Designing a minibinder against ribosomal protein uL6

A histidine, set in a loop between a serine and a proline, is the landmark of this site on bacterial large ribosomal subunit protein uL6. The site also takes in strands bearing both polar and nonpolar side chains, and a loop where a valine adjoins a glycine.

Target sequence: MSRLGRKPIDLPEKVKVNINGQAVSAEGPAGKHSVTLHPEISAKVEEGKRVVVTAKGTSQQQKALWGTWRSHVANLLEGVSKGYEKTLEISGVGYNAKIQGDKLTMVLGFSHPVDMQVPKGLAVACPSATSITVKGVDKQLVGEFSAQIRAKRPAEPYNLKGIKYKDEVVRRKAGKTFVTGAT

Starting binder, 94 residues: GEAELREFLQNIVEYVAYLKEKGIEGEEAVAKFEEYLDIQEELLMKLVEEFGEEKFFEVLEEKMRERGFSEEEVKKVRELIERFIERVREERAQ

Modelled complex:
């Protein structure tokens, strides 16, 4: 086995993991989730305290797969332990959002509102008319849906109108004016 | 400010035009418009309180006429927004 297994993943408190062949299932305070490992990757629970992910060989491709799948397993464990959350912020006059059951509706300066169906496994809330939170145990699903929301009207560099992640830096640019003498 | 009021009301008028252009009429149009107003509640009420209903509807009706709406259509939209404002005020007084 390669030295890649020397970076075990500690099981978070109150998380149970079950590995059955290529299926890694976990349950914790935030919920349940599972992933199916790539055929060239294996995982095992060590002493009931940690998960060790290993590749079945040492090729460059298998080293890359190990890094990817170790991250996926770590994300699985963190997701069921404390969950994932993304917060989006909306800027612009009359740009607002509302959640009604599993339907997210946004007014974003188009001629009509934009509706989005909330996927199963996510909890979406609007703490204010200009703020959207996306929560779930599946990091990829949280990220993908958050990105789909943002993509409906990404914050524009010039006027900052649109949707951005809370921690996103949107660089403000001077309109069409710039110094052309710069090297 | 007044620029914010005018931009907001222009957006309302464009949504009403959109519903008409898509052939959405009657109860369906009312329901969709009321849903739009619900989404916009905080901004709508802010502008109504800032400028008063008289100014708010003066600008709304001006923009609707500029967009080519009939007086019957203008009256209907005004009635729906007046009903919405009354409902929100009643809820907030609870």

All structures and binding changes here come from a computer model's assessment of predicted interfaces, not from measurement.

The binder meets the target with helices 1 and 2. Each candidate is made by editing the working design, the best binder so far, and is compared with it.

Problem. Binder K55 and E66, in helix 3, have no lasting contact with the target. What do K55R and E66R do?

Solution. The candidate comes out about level in the prediction and is not kept. Neither arginine engages the target, and binder Y18 loses its contact with target S111 at no evident cost.

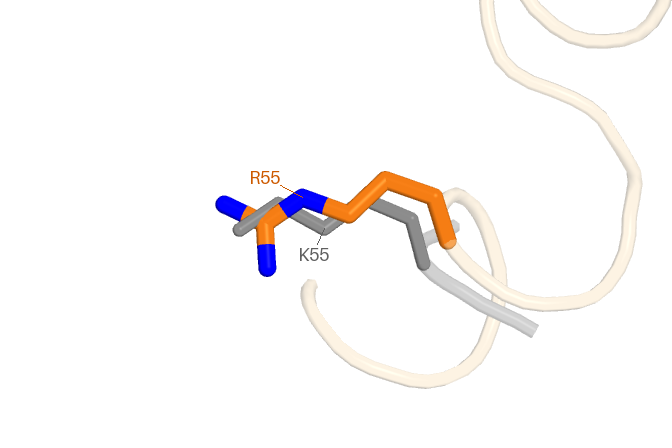
K55R is shown with the old side chain gray and the new one orange; target residues, blue in these close-ups, are too distant to appear. Here and below, any dashes link polar atoms that lie close in one sampled model; the text follows the consensus of the predictions, so the two can differ.

Problem. Binder Y18 in helix 1 rests against target S111 and H112, while I39 in helix 2 lies across target N96, K98, T105 and V107. How do Y18H and I39T fare?

Solution. They underperform badly in silico and are dropped. The binder cannot be placed reliably, so its new contacts are unknown. Both edits shrink a side chain and make it more polar, which may weaken the packing.

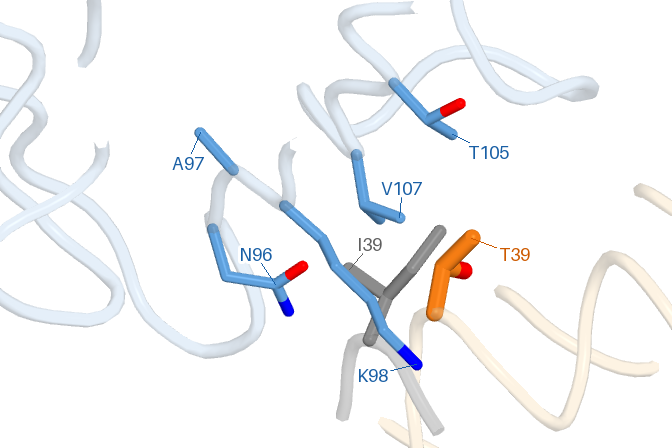
I39T is shown with target N96, A97, K98, T105 and V107.

Problem. In helix 1, binder E7 touches target V93 and forms a salt bridge with target K161, and Y18 meets target S111 and H112. What follows from E7I and Y18Q?

Solution. The pair is predicted to diminish binding greatly and is discarded. No dependable arrangement of the complex emerges. Isoleucine cannot form a salt bridge and glutamine has no ring, so either loss could be responsible.

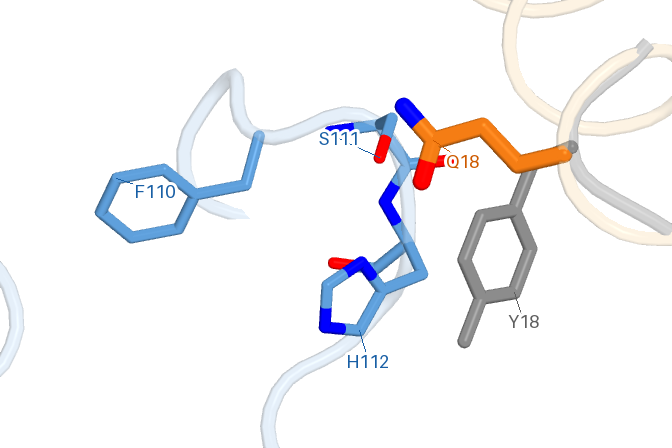
Y18Q is overlaid on the working design's pose, beside target F110, S111 and H112.

Problem. Binder E35 in helix 2 pairs with target K103 but lies near the like charge of target D115. Binder F69, in a loop, holds no target contact. What about E35F with F69L?

Solution. This candidate comes out far behind in the prediction and is set aside, its placement uncertain. Losing the salt bridge may outweigh any relief from repulsion, or the loop edit may disturb the binder's fold.

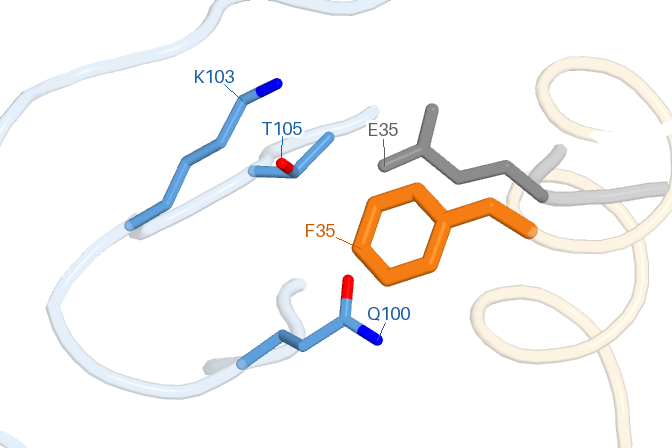
E35F is shown with target Q100, K103 and T105.

Problem. Binder N11 in helix 1 only grazes target V93, and L43 in helix 2 leans on that same valine. What happens with N11Q and L43S?

Solution. The candidate outperforms by a wide margin in silico and becomes the working design. Q11 hydrogen bonds to the backbone of target V93, and S43 to target N96. Binder F8 gains contact with target G94 and binder E42 with target A129, while binder Q40 stops packing against that glycine. Glutamine's extra carbon plausibly brings its amide within reach of the backbone, and serine offers the asparagine a small polar partner, though neither edit can be credited alone.

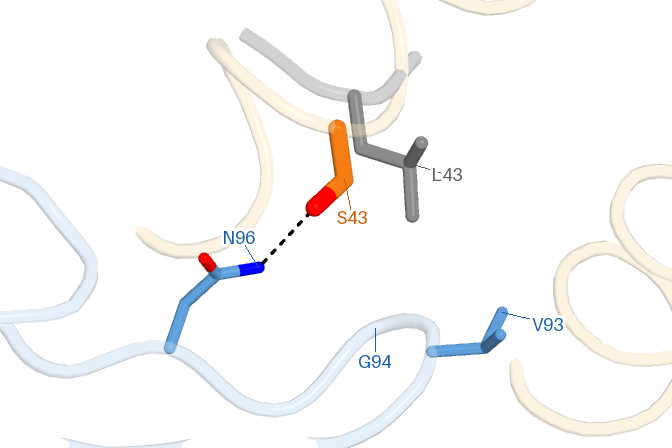
L43S is shown with target V93, G94 and N96.

Problem. In helix 1, binder F8 now lies against target G94, and E14 brushes target S111. How do F8R and E14R compare?

Solution. A large loss of binding is predicted, and neither edit is kept. The model finds no trustworthy fit. Glycine leaves the backbone open to a flat ring, and a flexible, charged arginine may cover it poorly, although E14R could also contribute.

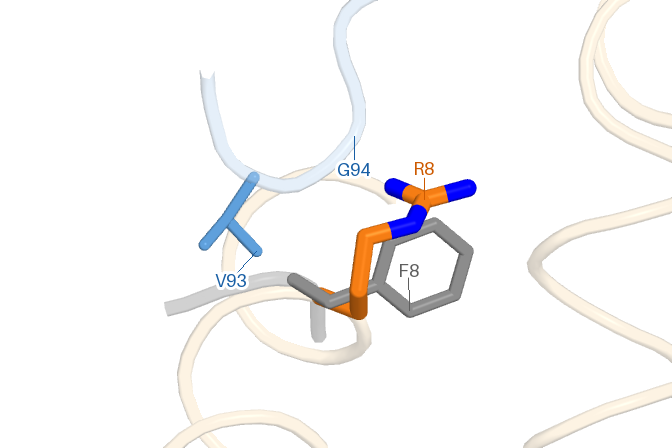
F8R is shown with target V93 and G94.

Problem. In helix 2, binder Y36 contacts target V107 and P113, and I39 covers target N96, A97, K98, T105 and V107. What comes of Y36K with I39L?

Solution. The candidate falls far behind in the prediction and is rejected, with no reliable contacts to read. Lysine probably puts charge against a nonpolar patch, and leucine branches farther from the backbone than isoleucine, which may fit the strands less well.

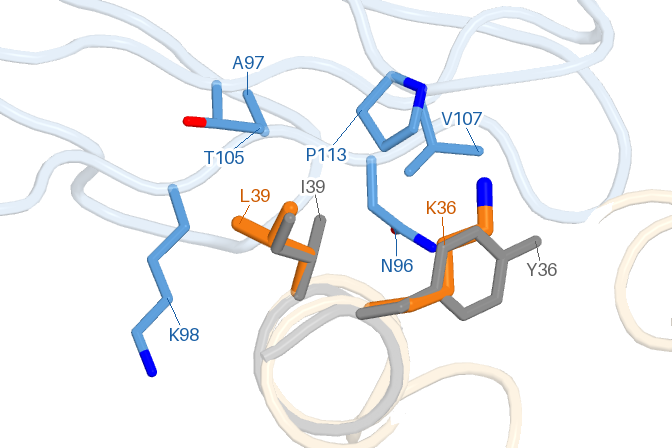
I39L and Y36K are overlaid on the working design's pose, with target N96, A97, K98, T105, V107 and P113.

Problem. Binder Y18 sits against target S111 and H112, and binder S43 hydrogen bonds to target N96. What if both become glutamine, as Y18Q and S43Q?

Solution. They underperform severely in silico, and the working design stands. The binding arrangement is unresolved. Loss of the tyrosine ring is again a suspect, but glutamine may also be too long for the place serine occupies.

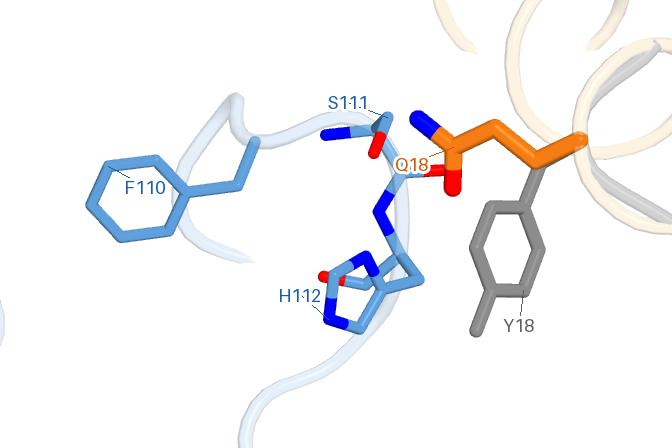
Y18Q is laid onto the working design's pose near target F110, S111 and H112.

Problem. Binder E35 has its salt bridge to target K103, and I39 spans the target strands around V107. Where do E35T and I39Q leave the design?

Solution. It comes out far behind in the prediction, so both edits are dropped. The model cannot settle where the binder sits. A polar amide may be a poor substitute for compact hydrocarbon at 39, and the salt bridge is forfeited too.

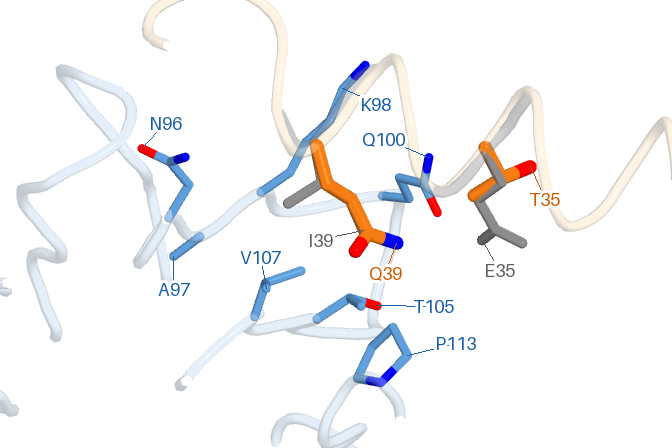
I39Q and E35T are superimposed on the working design's pose, with target residues including N96, K98, Q100, T105 and V107.

Problem. Binder E14 lightly touches target S111, and D38 in helix 2 rests against target K98. What is the effect of E14H and D38Y?

Solution. They are predicted to diminish binding and are not carried forward. H14 still only skims target S111, while Y38 reaches target K98 and Q100. Binder I39 adds contact with target P113, and binder Q40 with target G94. These added contacts do not explain the decline.

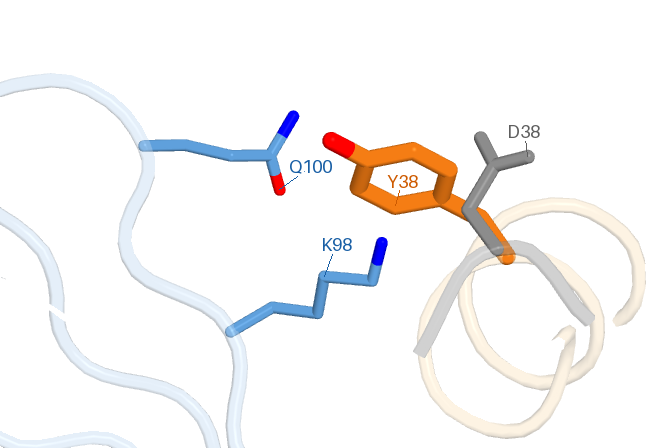
D38Y is shown with target K98 and Q100.

Problem. Binder Y15 in helix 1 lies against target H112 and P113, and E35 pairs with target K103. How does the design respond to Y15K and E35R?

Solution. It underperforms heavily in silico, and the edits are discarded. No credible placement is found. Lysine removes an aromatic face suited to the histidine and proline rings, and arginine may repel target K103.

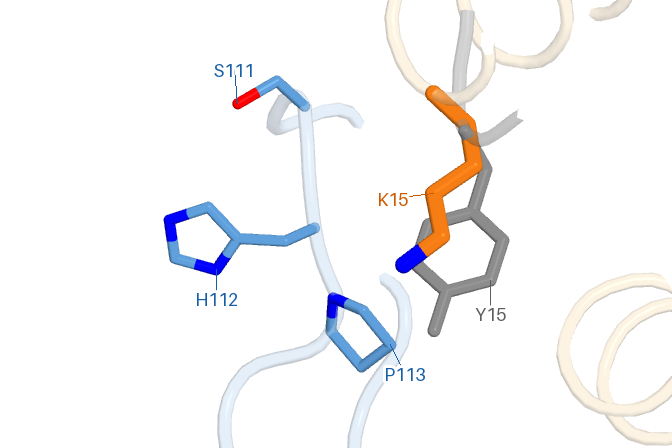
Y15K is shown with target S111, H112 and P113.

Problem. With binder E35 bridging to target K103 and I39 covering the target strands, what do E35H and I39K bring?

Solution. Binding is predicted to diminish sharply, and the working design stays. The new contacts cannot be assigned. Lysine at 39 would probably bury a charge close to target K98, though this candidate alone cannot separate the two edits.

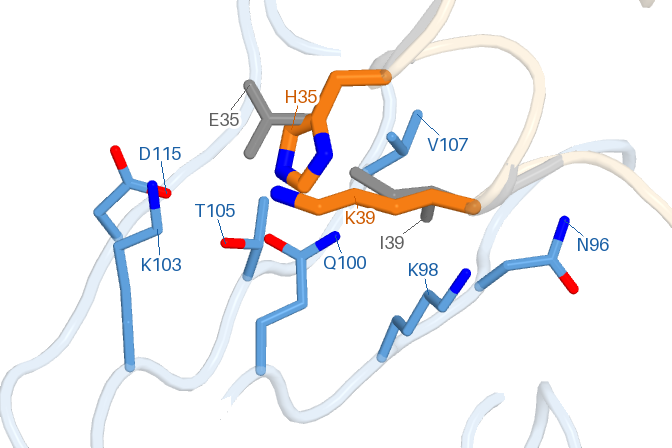
I39K and E35H are overlaid on the working design's pose, with target residues including K98, Q100, K103, T105 and V107.

Problem. Binder Y15 touches target H112 and P113, and binder Y18 touches target S111 and H112. What results from Y15K with Y18A?

Solution. The candidate lands far behind in the prediction and is abandoned, its position on the target unclear. Removing both rings likely strips away most of the packing around the histidine loop.

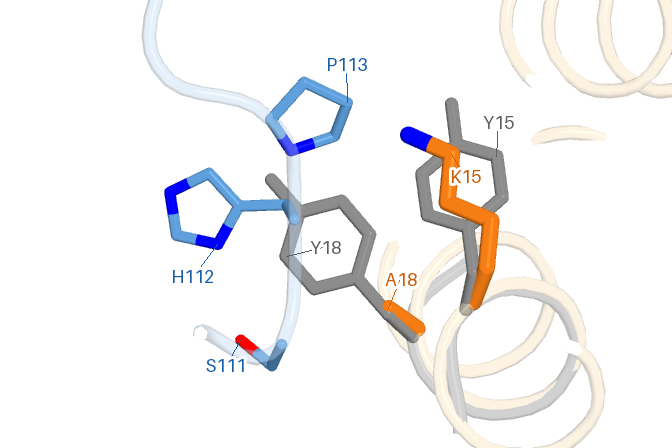
Y15K and Y18A are laid onto the working design's pose beside target S111, H112 and P113.

Problem. Binder E35 pairs with target K103, and I39 contacts target N96, A97, K98, T105 and V107. How do E35H and I39V fare?

Solution. This candidate comes out ahead in the prediction and becomes the working design. H35 trades the salt bridge for hydrogen bonds to target Q100 and T105, and also rests against that threonine. V39 keeps all of isoleucine's partners, and binder Q40 adds packing against target N96. The candidate with E35H and I39K differs only at 39, so lysine in place of valine accounts for the gulf between them. That position seems to need a nonpolar side chain branched near the backbone, which threonine, leucine, glutamine and lysine each fail to supply. The gain over the previous working design could come from either edit.

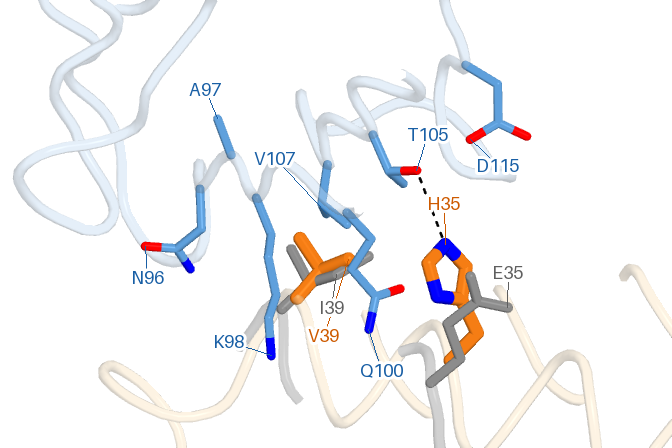
I39V and E35H are shown with target N96, A97, K98, Q100, T105, V107 and D115.

Problem. Binder G1, at the chain's start, and K75, in helix 4, make no persistent target contact. Do G1S and K75R matter?

Solution. Predicted binding is essentially unchanged, and the edits are not adopted. Both new residues remain off the interface, which probably explains the tie.

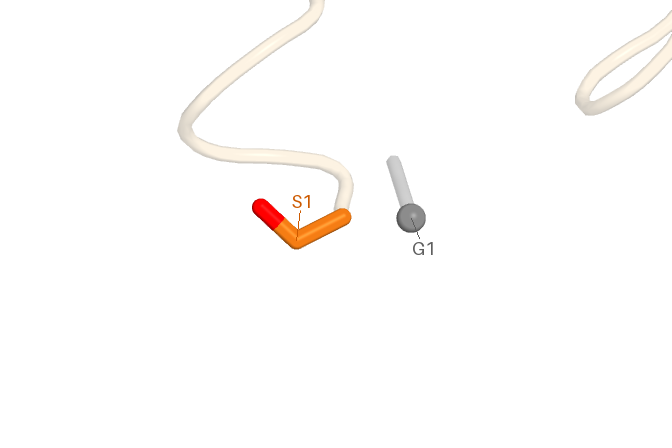
G1S is shown, with no target residue near enough to draw.

Problem. Binder Q11 hydrogen bonds to the backbone of target V93, and S43 to target N96. What happens with Q11H and S43L?

Solution. The candidate greatly underperforms in silico and is rejected. H11 makes only glancing contact with target V93, G94, Y95 and G109, and L43 returns to target V93. Binder Q40 regains packing against target G94 while binder F8 loses it. Both edited positions give up their hydrogen bonds, the likely cost, although their shares remain unknown.

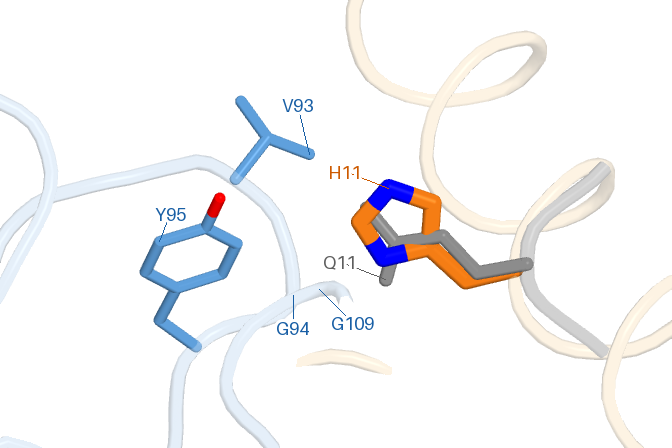
Q11H is shown with target V93, G94, Y95 and G109.

Problem. Neither binder K46 in helix 2 nor E66 in helix 3 regularly touches the target. What do K46Q and E66R change?

Solution. The two designs perform about equally in silico, so the working design remains. Neither replacement finds a target partner, and the altered charges presumably face solvent.

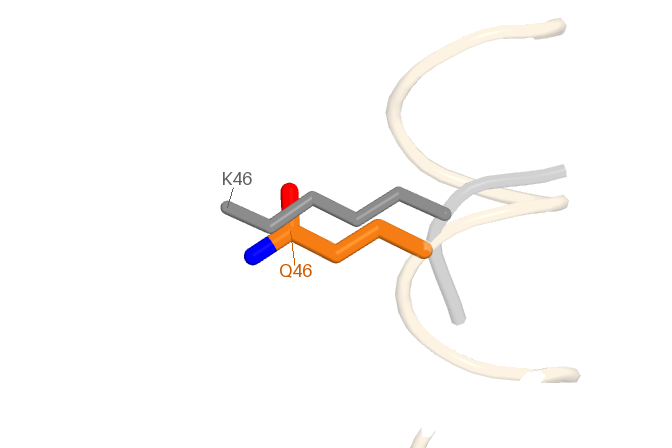
K46Q is shown, with no target residue in drawing range.

Problem. Binder E27 in helix 2 and E73 in helix 4 lack stable target contacts. How do E27K and E73D compare?

Solution. They come out roughly even in the prediction and are left out. Neither new side chain engages the target, and binder Q40 loses its packing against target N96 with little apparent consequence.

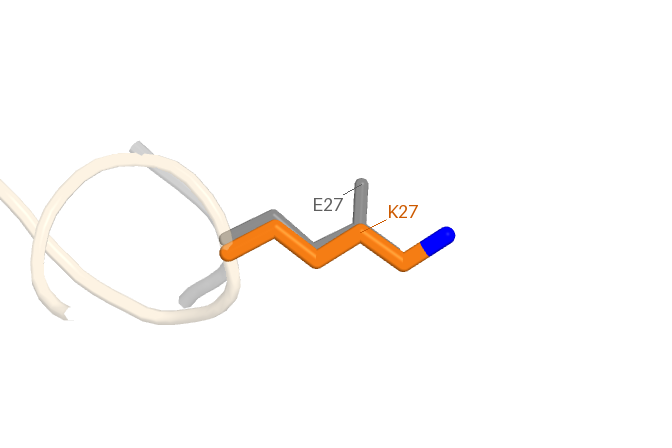
E27K is shown, with no target residue close enough to include.

The best design overall carries N11Q, E35H, I39V and L43S. It far outperforms the starting binder in silico, and its interface is predicted with confidence.

Final sequence: GEAELREFLQQIVEYVAYLKEKGIEGEEAVAKFEHYLDVQEESLMKLVEEFGEEKFFEVLEEKMRERGFSEEEVKKVRELIERFIERVREERAQ

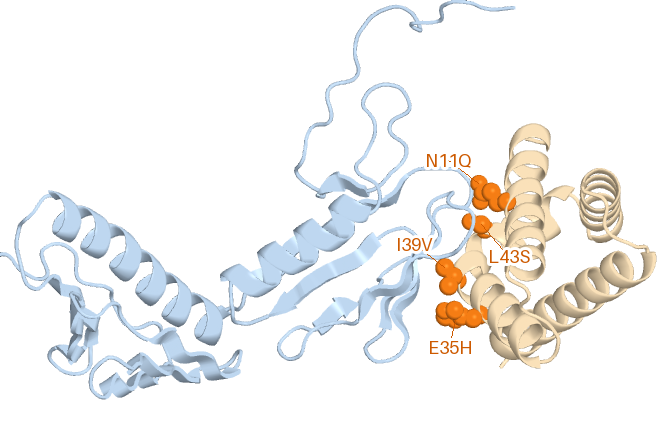
The whole final complex shows the target in pale blue and the binder in pale orange, with side chains that differ from the start as orange spheres.

For this target, the predictions favor nonpolar packing flanked by well-placed hydrogen bonds. Against the target strands, they favor valine or isoleucine at binder position 39, with Y36 covering target V107 and P113. Alongside V39, they favor histidine at binder position 35, bonding to target Q100 and T105. Around target H112, they favor keeping the aromatic rings of binder Y15 and Y18.

At the target's V93 and G94 loop, the preferred binder reaches the backbone with glutamines at 11 and 40, and offers target N96 both Q40 and a small hydroxyl at 43. Binder E4, E7 and F8 lie against that loop, with E7 also pairing with target K161, while binder E42 touches target A129.

The predictions disfavor polar or charged residues at binder position 39, replacing the interface rings with small, polar or positive side chains, and giving up the Q11 and S43 pair. Since the edits come in pairs, most single-position preferences are inferences. Added contact alone does not ensure better predicted binding, and candidates edited only away from the interface leave it about the same.